# Editing a minibinder against peptidyl-prolyl cis-trans isomerase

Target, peptidyl-prolyl cis-trans isomerase: MTESNQSPGRASTATLHTNLGDINLTLFPDHAPKTVANFVGLADGTKYYSQPNAKNETEGPFFDGSIFHRVIDGFMIQGGDPTGTGRGGPGYRFGDEFHPELQFDRPYLLAMANAGPGTNGSQFFITVARTPHLNFKHTIFGEVADQGSRDVVDTIATTGTGAADQPLEDIVIERVSVEFED

Starting binder: DAENDAEAIALYEALAAEASPEVARGLRVALRLYLSGSSISPGYGDDDDDDGKTSEEKLEDFRDDAYDYFDSD

Here is the predicted structure of the unmutated complex.
């Protein structure tokens, strides 16, 4: 395997290792290179961020110990906020990467949450339905890679939730592993 | 707002009657989120009215989203 000068934008897969199982993701670095680089860099701790991660540190793997804080059956599961409140992020924002070929026309797409145009940070979601109302509003940067992982996503999506659609039992991303294209 | 809610429900009923089962389920989720005051866009912050939109803008967004679902059929 020949490493590609360790460019984060060429990472092809990632795995969310959760307390309910692994979610294997195929990433789309050719369609959303800045978004993939951001996700991978936060995941493996190589990208600078200025807000504390879930371990209350400002360095290291950003998503480790974070939760899926907002889960809506029939729609999506949302995470990537180390505070677990829905208001947190890495301390910076960056622009959208829309592509005509990538639309919310099938379930199990990986996309960035935001607060309007150009407000991407660290929060992301995985859909469990077609969500065409999100087209060209949220950068799509990957998809769930296999049926076993789709089953894990479905298990998360159907968990019991309380106020603000937060799971009654925490669903934790324990760590994220990233694989680069070979 | 009861009048806006009634309009959203009426639109849902009209579209769901003509939609495939999959699209009707999506419309139902969109309606549920609208009625609970939750955002149907994955975003930062609370699932309440602090997104800066008026009740009329939220109803307009619901209509747009409902037709996006319906037209995807």
């Amino acid at each position: 395997m020949t490493e590609s000068n360790q460019s984060p934008g060429r990472a092809s897969t990632a795995t969310l290792h959760t307390n309910l199982g692994d979610i294997n993701l195929t990433l789309f670095p050719d369609h959303a290179p800045k978004t993939v680089a951001n996700f991978v860099g936060l995941a493996d701790g190589t990208k600078y961020y200025s807000q504390p991660n879930a371990k209350n540190e400002t360095e290291g793997p950003f998503f480790d110990g974070s939760i899926f804080h907002r889960v809506i059956d029939g729609f999506m599961i949302q995470g990537g906020d180390p505070t677990g409140t829905g208001r947190g992020g890495p301390g910076y924002r960056f622009g959208d990467e829309f592509h005509p070929e990538l639309q919310f026309d099938r379930p199990y797409l990986l996309a960035m949450a935001n607060a309007g145009p150009g407000t991407n940070g660290s929060q992301f979601f995985i859909t469990v339905a077609r969500t065409p109302h999100l087209n060209f509003k949220h950068t799509i940067f990957g998809e769930v890679a296999d049926q076993g992982s789709r089953d894990v996503v479905d298990t998360i999506a159907t968990t019991g939730t309380g106020a603000a659609d937060q799971p009654l039992e925490d669903i934790v991303i324990e760590r994220v592993s990233v694989e680069f294209e070979d | 707002d009861a009048e806006n809610d009634a309009e959203a429900i009426a639109l849902y009923e009209a579209l769901a009657a003509e939609a495939s089962p999959e699209v009707a389920r999506g419309l139902r989720v969109a309606l549920r989120l609208y009625l609970s005051g939750s955002s149907i866009s994955p975003g930062y912050g609370d699932d309440d009215d602090d997104d800066g939109k008026t009740s009329e803008e939220k109803l307009e967004d619901f209509r747009d989203d409902a037709y996006d679902y319906f037209d995807s059929d």

All structures and outcomes here come from computation, and none has been measured in the laboratory.

## Variant 1

Problem: What happens when the starting binder receives L33Y in helix 2 and P42Q in its long loop?

Solution: It is predicted to bind far worse, so the start remains the incumbent, the best design so far. The binder's P42 sits among the target's F75, M76, F125, L134 and H138, while its L33 rests against target I72 and F75. Polar glutamine probably suits that largely hydrophobic pocket badly, but the variant cannot be placed reliably, and either edit could be responsible.

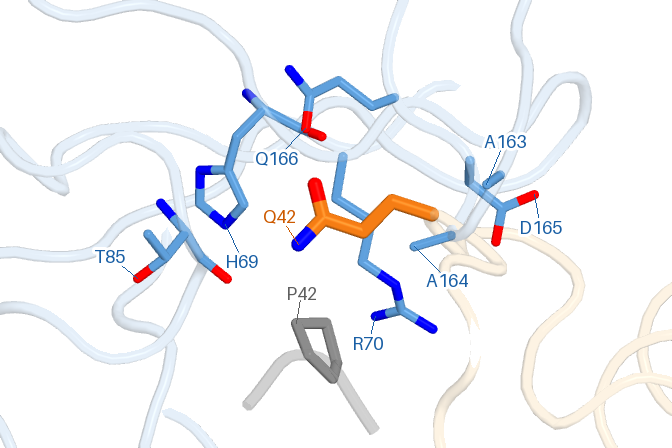
P42Q, overlaid on the earlier pose, near target R70, T85 and D165, with the old side chain gray, the new one orange and target residues blue. Dashes in these pictures mark polar contacts in a single prediction; the text counts only contacts that most of the models share.

## Variant 2

Problem: How do the conservative edits R32K in helix 2 and Y44F in the loop fare?

Solution: The variant is a poorer predicted binder. Phenylalanine still lies against target A113 and Q123, but it lacks the hydroxyl that lets Y44 hydrogen-bond to the backbone of target G121. The backbone bond to target N114 also goes. Binder R32 only grazes the target and lysine makes no lasting contact, so the missing hydroxyl is the likelier cause.

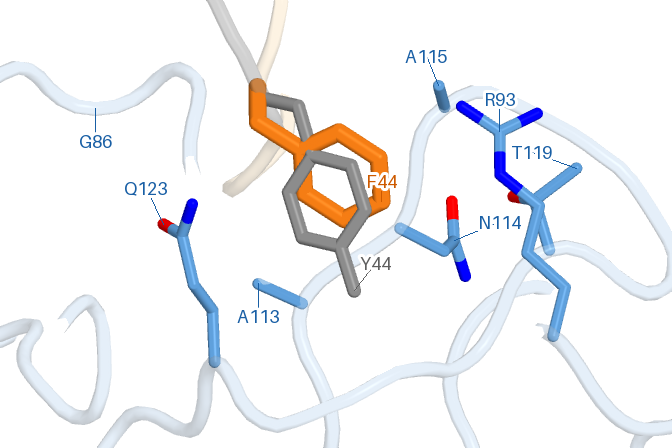
Y44F beside target A113, N114, A115 and Q123.

## Variant 3

Problem: What follows from R32I in helix 2, S38N in the loop, and D65N and D68E in helix 3?

Solution: Predicted binding is far worse. In the incumbent, both aspartates lean on target H133, while binder R32 and S38 only brush the target. No dependable arrangement emerges for the variant, and these modest contacts do not explain so large a loss.

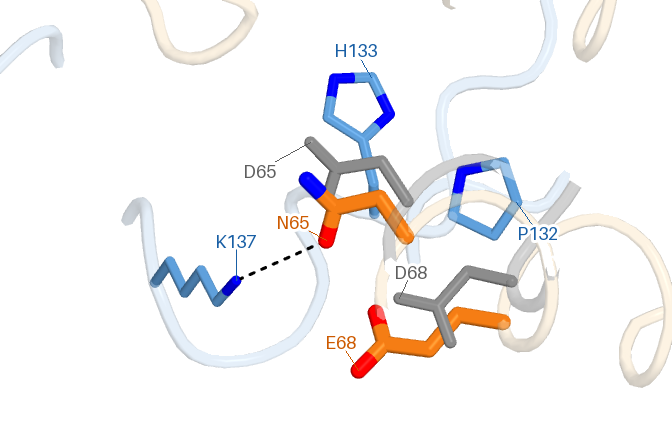
D65N and D68E near target P132, H133 and K137.

## Variant 4

Problem: Does the binder gain from the hydrophobic edits E22F in helix 2 and S39L in the loop?

Solution: No, it becomes a far poorer predicted binder. Its E22 forms a salt bridge with target R130, which phenylalanine cannot do. Its S39 bonds to target R70 through the backbone, which leucine could in principle preserve. The lost charge pair is a plausible cause, though the variant's position is too uncertain to tell.

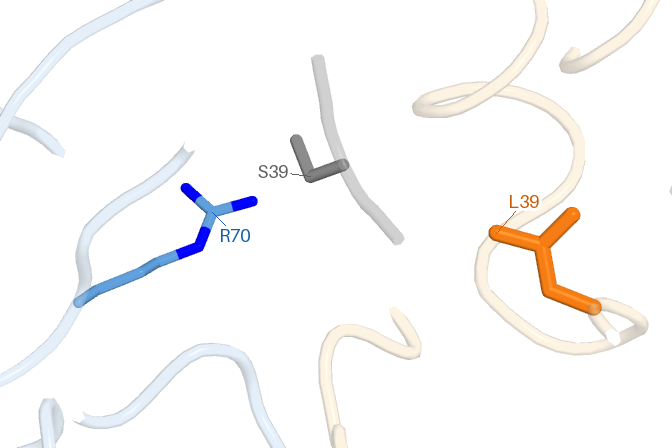
S39L, overlaid on the earlier pose, beside target R70.

## Variant 5

Problem: What is the effect of P42Y in the loop with S72D at the end of helix 3?

Solution: This variant is predicted to bind far worse. Tyrosine may be too large for the pocket that holds the binder's compact proline. Binder S72 hydrogen-bonds to target R130 and touches P132. An aspartate might seem a good partner for that arginine, but no trustworthy complex appears in which to check.

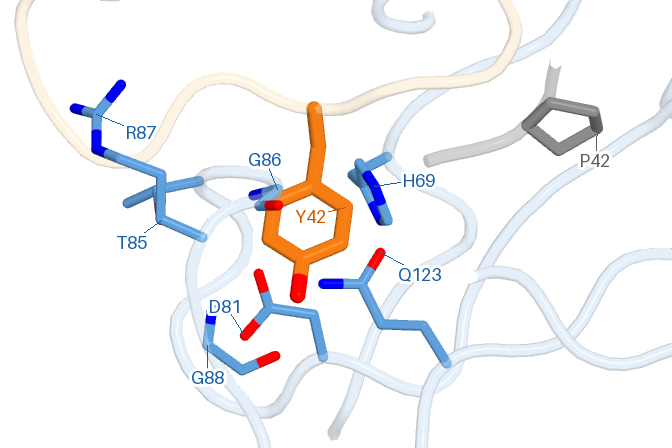
P42Y, overlaid on the earlier pose, near target H69, T85, G86 and Q123.

## Variant 6

Problem: How does the loop respond to the adjacent edits Y44E and G45P?

Solution: The result is a far poorer predicted binder, with no clear placement on the target. Glutamate removes the ring that lies against target A113 and Q123. Binder G45 shares a backbone hydrogen bond with target G86, and proline, which is rigid and has no amide hydrogen, may be unable to reproduce that geometry.

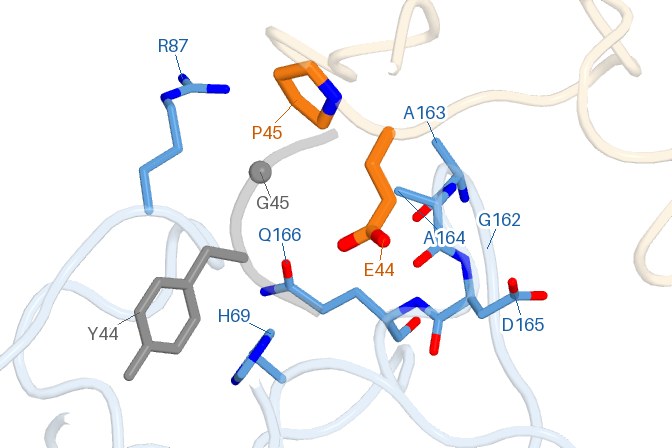
Y44E and G45P, overlaid on the earlier pose, near target H69, R87 and D165.

## Variant 7

Problem: What does L33Y do when paired with S72E?

Solution: The pair is predicted to bind far worse, and the complex is poorly defined. Tyrosine may crowd the leucine's place against target I72 and F75, while glutamate replaces the small serine bonded to target R130. Both variants containing L33Y lose heavily, but each has a second edit that could account for it.

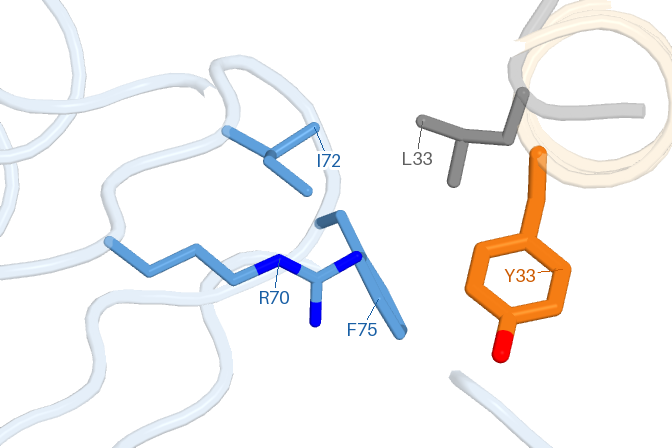
L33Y, overlaid on the earlier pose, beside target R70, I72 and F75.

## Variant 8

Problem: How do R32F in helix 2 and D68N in helix 3 change the prediction?

Solution: They give a far poorer predicted binder. The binder's R32 skims target I72 and D73, and its D68 touches target H133. Both edits remove a charge, which might matter near target D73, but the variant has no reliable placement and the cause stays open.

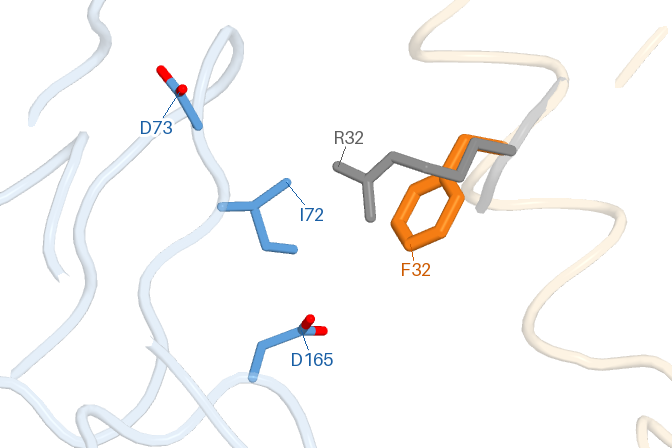
R32F, overlaid on the earlier pose, near target I72, D73 and D165.

## Variant 9

Problem: What comes of E22Y and V29A, both in helix 2?

Solution: The variant is predicted to bind worse. Tyrosine cannot keep the salt bridge to target R130, and alanine shortens the side chain that meets target G74. Either could loosen the helix's hold, although the modelled complex is too uncertain to show which.

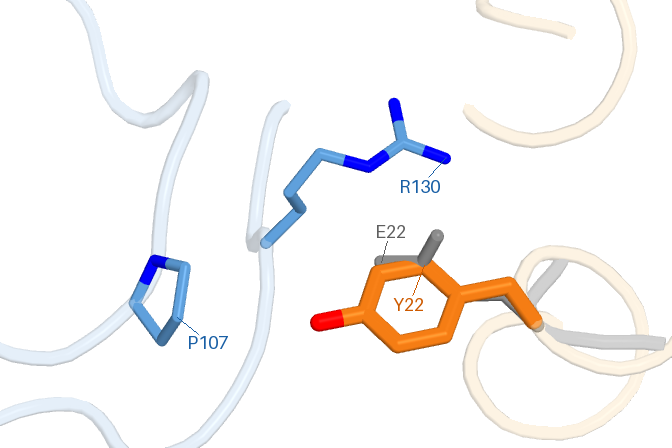
E22Y, overlaid on the earlier pose, near target P107 and R130.

## Variant 10

Problem: What happens with the loop edits I40P and D49Y?

Solution: This is a far better predicted binder, and it becomes the incumbent. Proline gives up the isoleucine's packing against target H133 but keeps the backbone hydrogen bond to it. Binder S41 gains a backbone bond to target R70, and binder Y44 gains a bond to the backbone of target T119. Position 49 makes no lasting contact before or after. Proline may stiffen the loop in a useful shape, though removing a charge from the acidic stretch could also help.

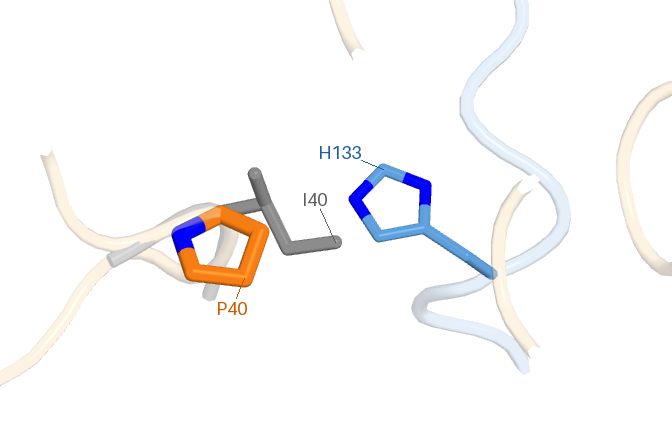
I40P beside target H133.

## Variant 11

Problem: With I40P and D49Y in place, how do Y44L and S72Y fare?

Solution: Predicted binding becomes far worse. At binder position 72, tyrosine touches target P132 just as serine does. At position 44, leucine fits against target A113, N114, A115 and Q123 but loses the hydrogen bonds to the backbones of N114, T119 and G121. As with Y44F, filling the space appears insufficient without the hydroxyl.

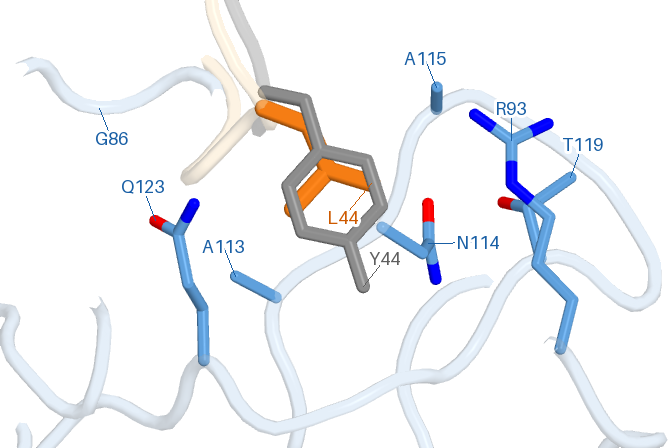
Y44L among target A113, N114, A115, T119 and Q123.

## Variant 12

Problem: What is the result of P42M and Y44A in the loop?

Solution: It is a far poorer predicted binder, with no settled position on the target. Methionine is hydrophobic enough for the pocket around target F75 and F125, but lacks proline's compact, rigid ring. Alanine removes both the ring and the hydroxyl of binder Y44. Two apparent anchors change together, so their costs cannot be separated.

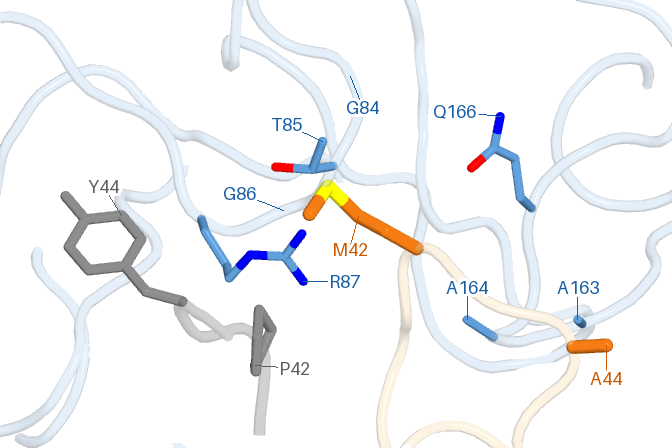
P42M and Y44A, overlaid on the earlier pose, near target T85, G86, R87 and A164.

## Variant 13

Problem: What do S38Y in the loop and D65A in helix 3 bring?

Solution: The variant is predicted to bind better and takes over as the incumbent. Where serine only brushes target R70 and D165, tyrosine reaches far enough to hydrogen-bond to the backbone of target A164. Alanine keeps the contact with target H133, which suggests that it needs no charge. Binder V29 gains contact with target F75, while binder L33 leaves target I72, and binder S39 and S41 lose their backbone bonds to target R70. The new reach may outweigh these losses, but neither edit is tested alone.

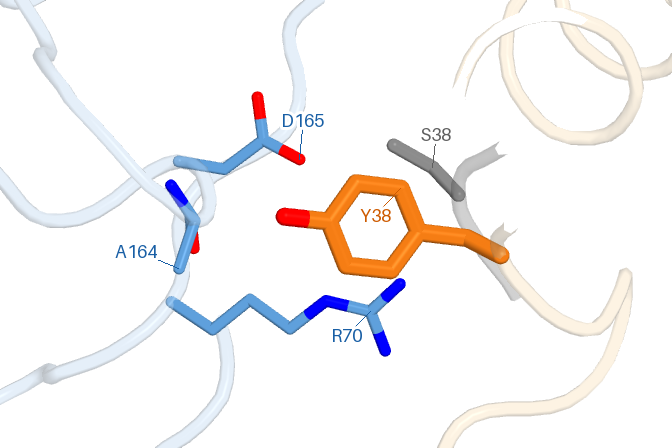
S38Y near target R70, A164 and D165.

## Variant 14

Problem: How does the incumbent respond to R32Q, Y38H, G43A and D47T?

Solution: It is predicted to bind far worse. Binder R32 now has a salt bridge to target D165, which glutamine loses. Binder H38 bonds to D165 in place of the tyrosine's bond to target A164. G43A loses a backbone bond to target Q78, perhaps because the methyl group distorts the loop, and binder position 47 stays marginal. A regained backbone bond between binder Y44 and target N114 does not compensate.

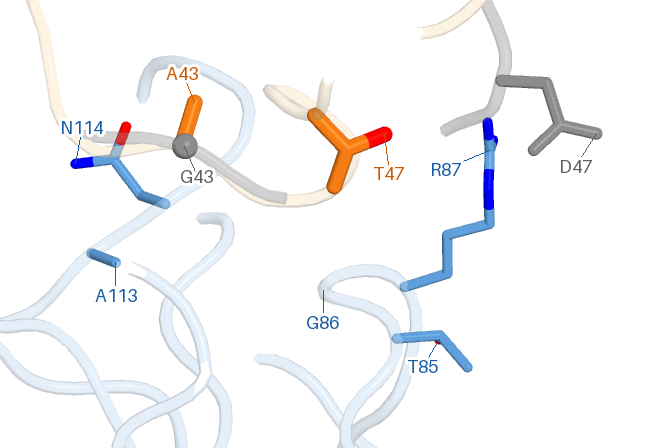
G43A and D47T near target T85, G86, R87, A113 and N114.

## Variant 15

Problem: What follows from D48E in the loop and Y69V in helix 3?

Solution: A poorer predicted binder results. The binder's Y69 spans target T131, P132 and H133, whereas valine reaches only H133. Neither acid at binder position 48 holds a contact here, so the smaller surface at position 69 is the likelier explanation.

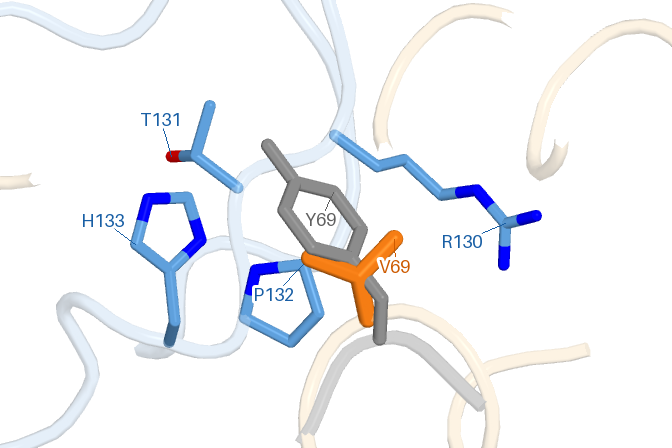
Y69V near target R130, T131, P132 and H133.

## Variant 16

Problem: What happens when V23A in helix 2 joins D48E, Y49R and D51A in the loop?

Solution: Together they make a better predicted binder, which becomes the incumbent. Binder E48 forms a salt bridge with target R93, binder R49 hydrogen-bonds to target N114, and both lie against target A115. Neither position had a lasting contact before. Binder Y44 adds a bond to the backbone of target A113, while binder A23 still only grazes target R130 and A51 stays clear. Since D48E makes no contact in variant 15, its salt bridge probably depends on the accompanying edits.

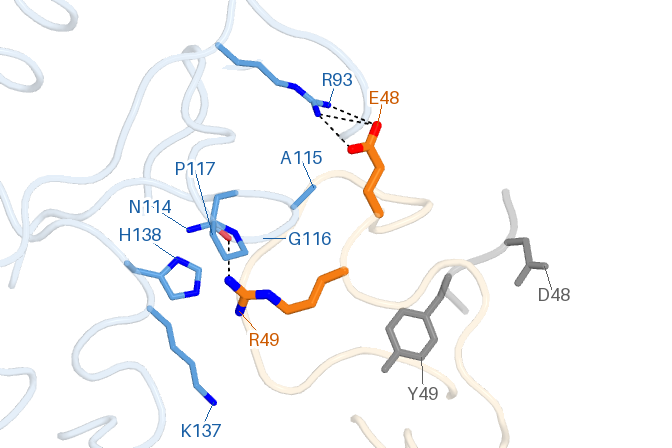
Y49R and D48E, with the old binder overlaid on the new pose, near target R93, N114 and A115.

## Variant 17

Problem: What is the effect of A14E in helix 1 and A30L in helix 2?

Solution: Predicted binding is about the same, and the incumbent stays. Binder position 14 remains clear of the target. The new leucine reaches target H133, but binder Y69 loses its contact there and bonds to the backbone of target R130. Binder V29 gains contact with target G74, and binder S41 a bond to target H138. The gains and losses seem to cancel.

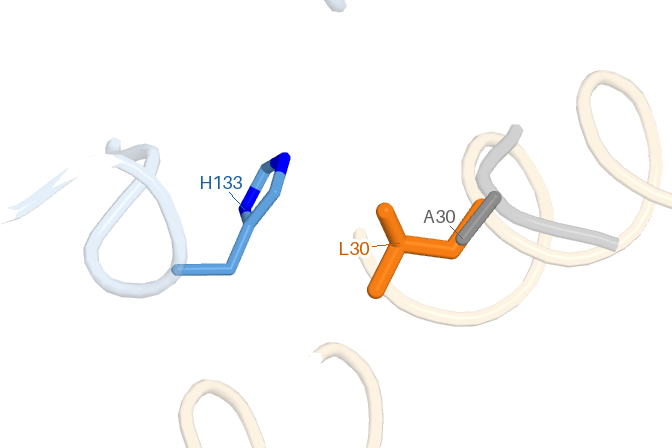
A30L beside target H133.

## Variant 18

Problem: How do D47Q, E48Y and R49E in the loop fare alongside D68Y in helix 3?

Solution: The variant is predicted to bind worse, despite several new contacts. Binder Q47 meets target A115, Y48 reaches target R70 and A164, E49 pairs with target R87, and Y68 adds target P132 to its H133 contact. However, the links from positions 48 and 49 to target R93 and N114 disappear. Binder Y44 also loses its bonds to target A113 and G121, and binder S41 leaves target H138. The rearranged loop probably seats its central residues less well.

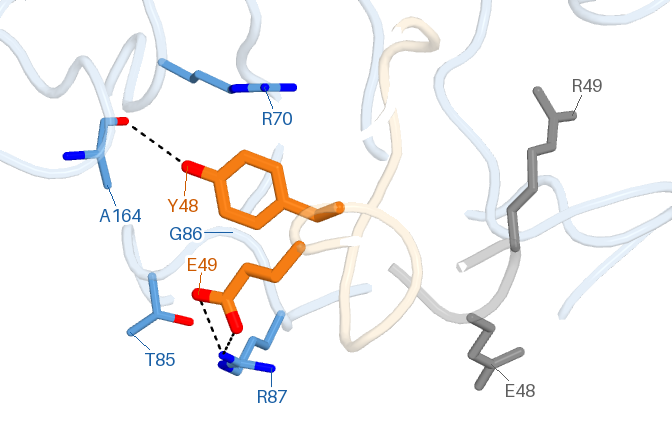
E48Y and R49E, with the old binder overlaid on the new pose, near target R70, R87 and A164.

## The final design

Variant 16 is the best overall, a far better predicted binder than the start, with a confidently modelled interface. It carries V23A, S38Y, I40P, D48E, D49R (by way of tyrosine), D51A and D65A.

Final sequence: DAENDAEAIALYEALAAEASPEAARGLRVALRLYLSGYSPSPGYGDDERDAGKTSEEKLEDFRDAAYDYFDSD

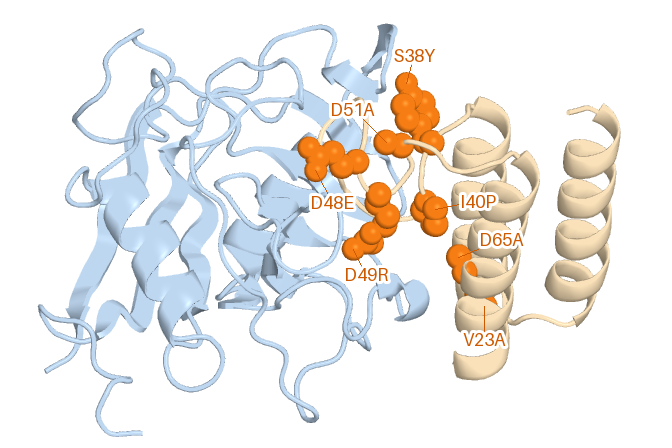
The whole final complex, with the target pale blue, the binder pale orange and side chains that differ from the start as orange spheres.

## What this target wants

Every variant combines edits, so preferences at single positions are inferences.

Above all, the predictions favor the binder's loop from P40 to G45. P42 fills the hydrophobic pocket of target F75, M76, F125 and L134. Y44 supplies both a ring for packing and a hydroxyl for the backbone around target T119 and G121. Glycines 43 and 45 allow backbone bonds to target Q78 and G86, and proline at 40 may steady the segment. Further along, long charged side chains are favored, with binder E48 meeting target R93 and binder R49 meeting target N114. Binder Y38 arrives with a gain, though its bond to target A164 is not among the final contacts.

On helix 2, the predictions favor an acid at 22 for target R130, arginine at 32 for target D165, and aliphatic side chains at 29 and 33 against target F75. On helix 3, they favor a broad aromatic at 69 over target P132 and H133, with alanine at 65, aspartate at 68 and a small serine at 72.

The predictions argue against replacing binder P42 or Y44, even with similar residues, against adding bulk at the loop's glycines, and against giving up the charge pairs. New contacts appear to be of little value when they displace these anchors.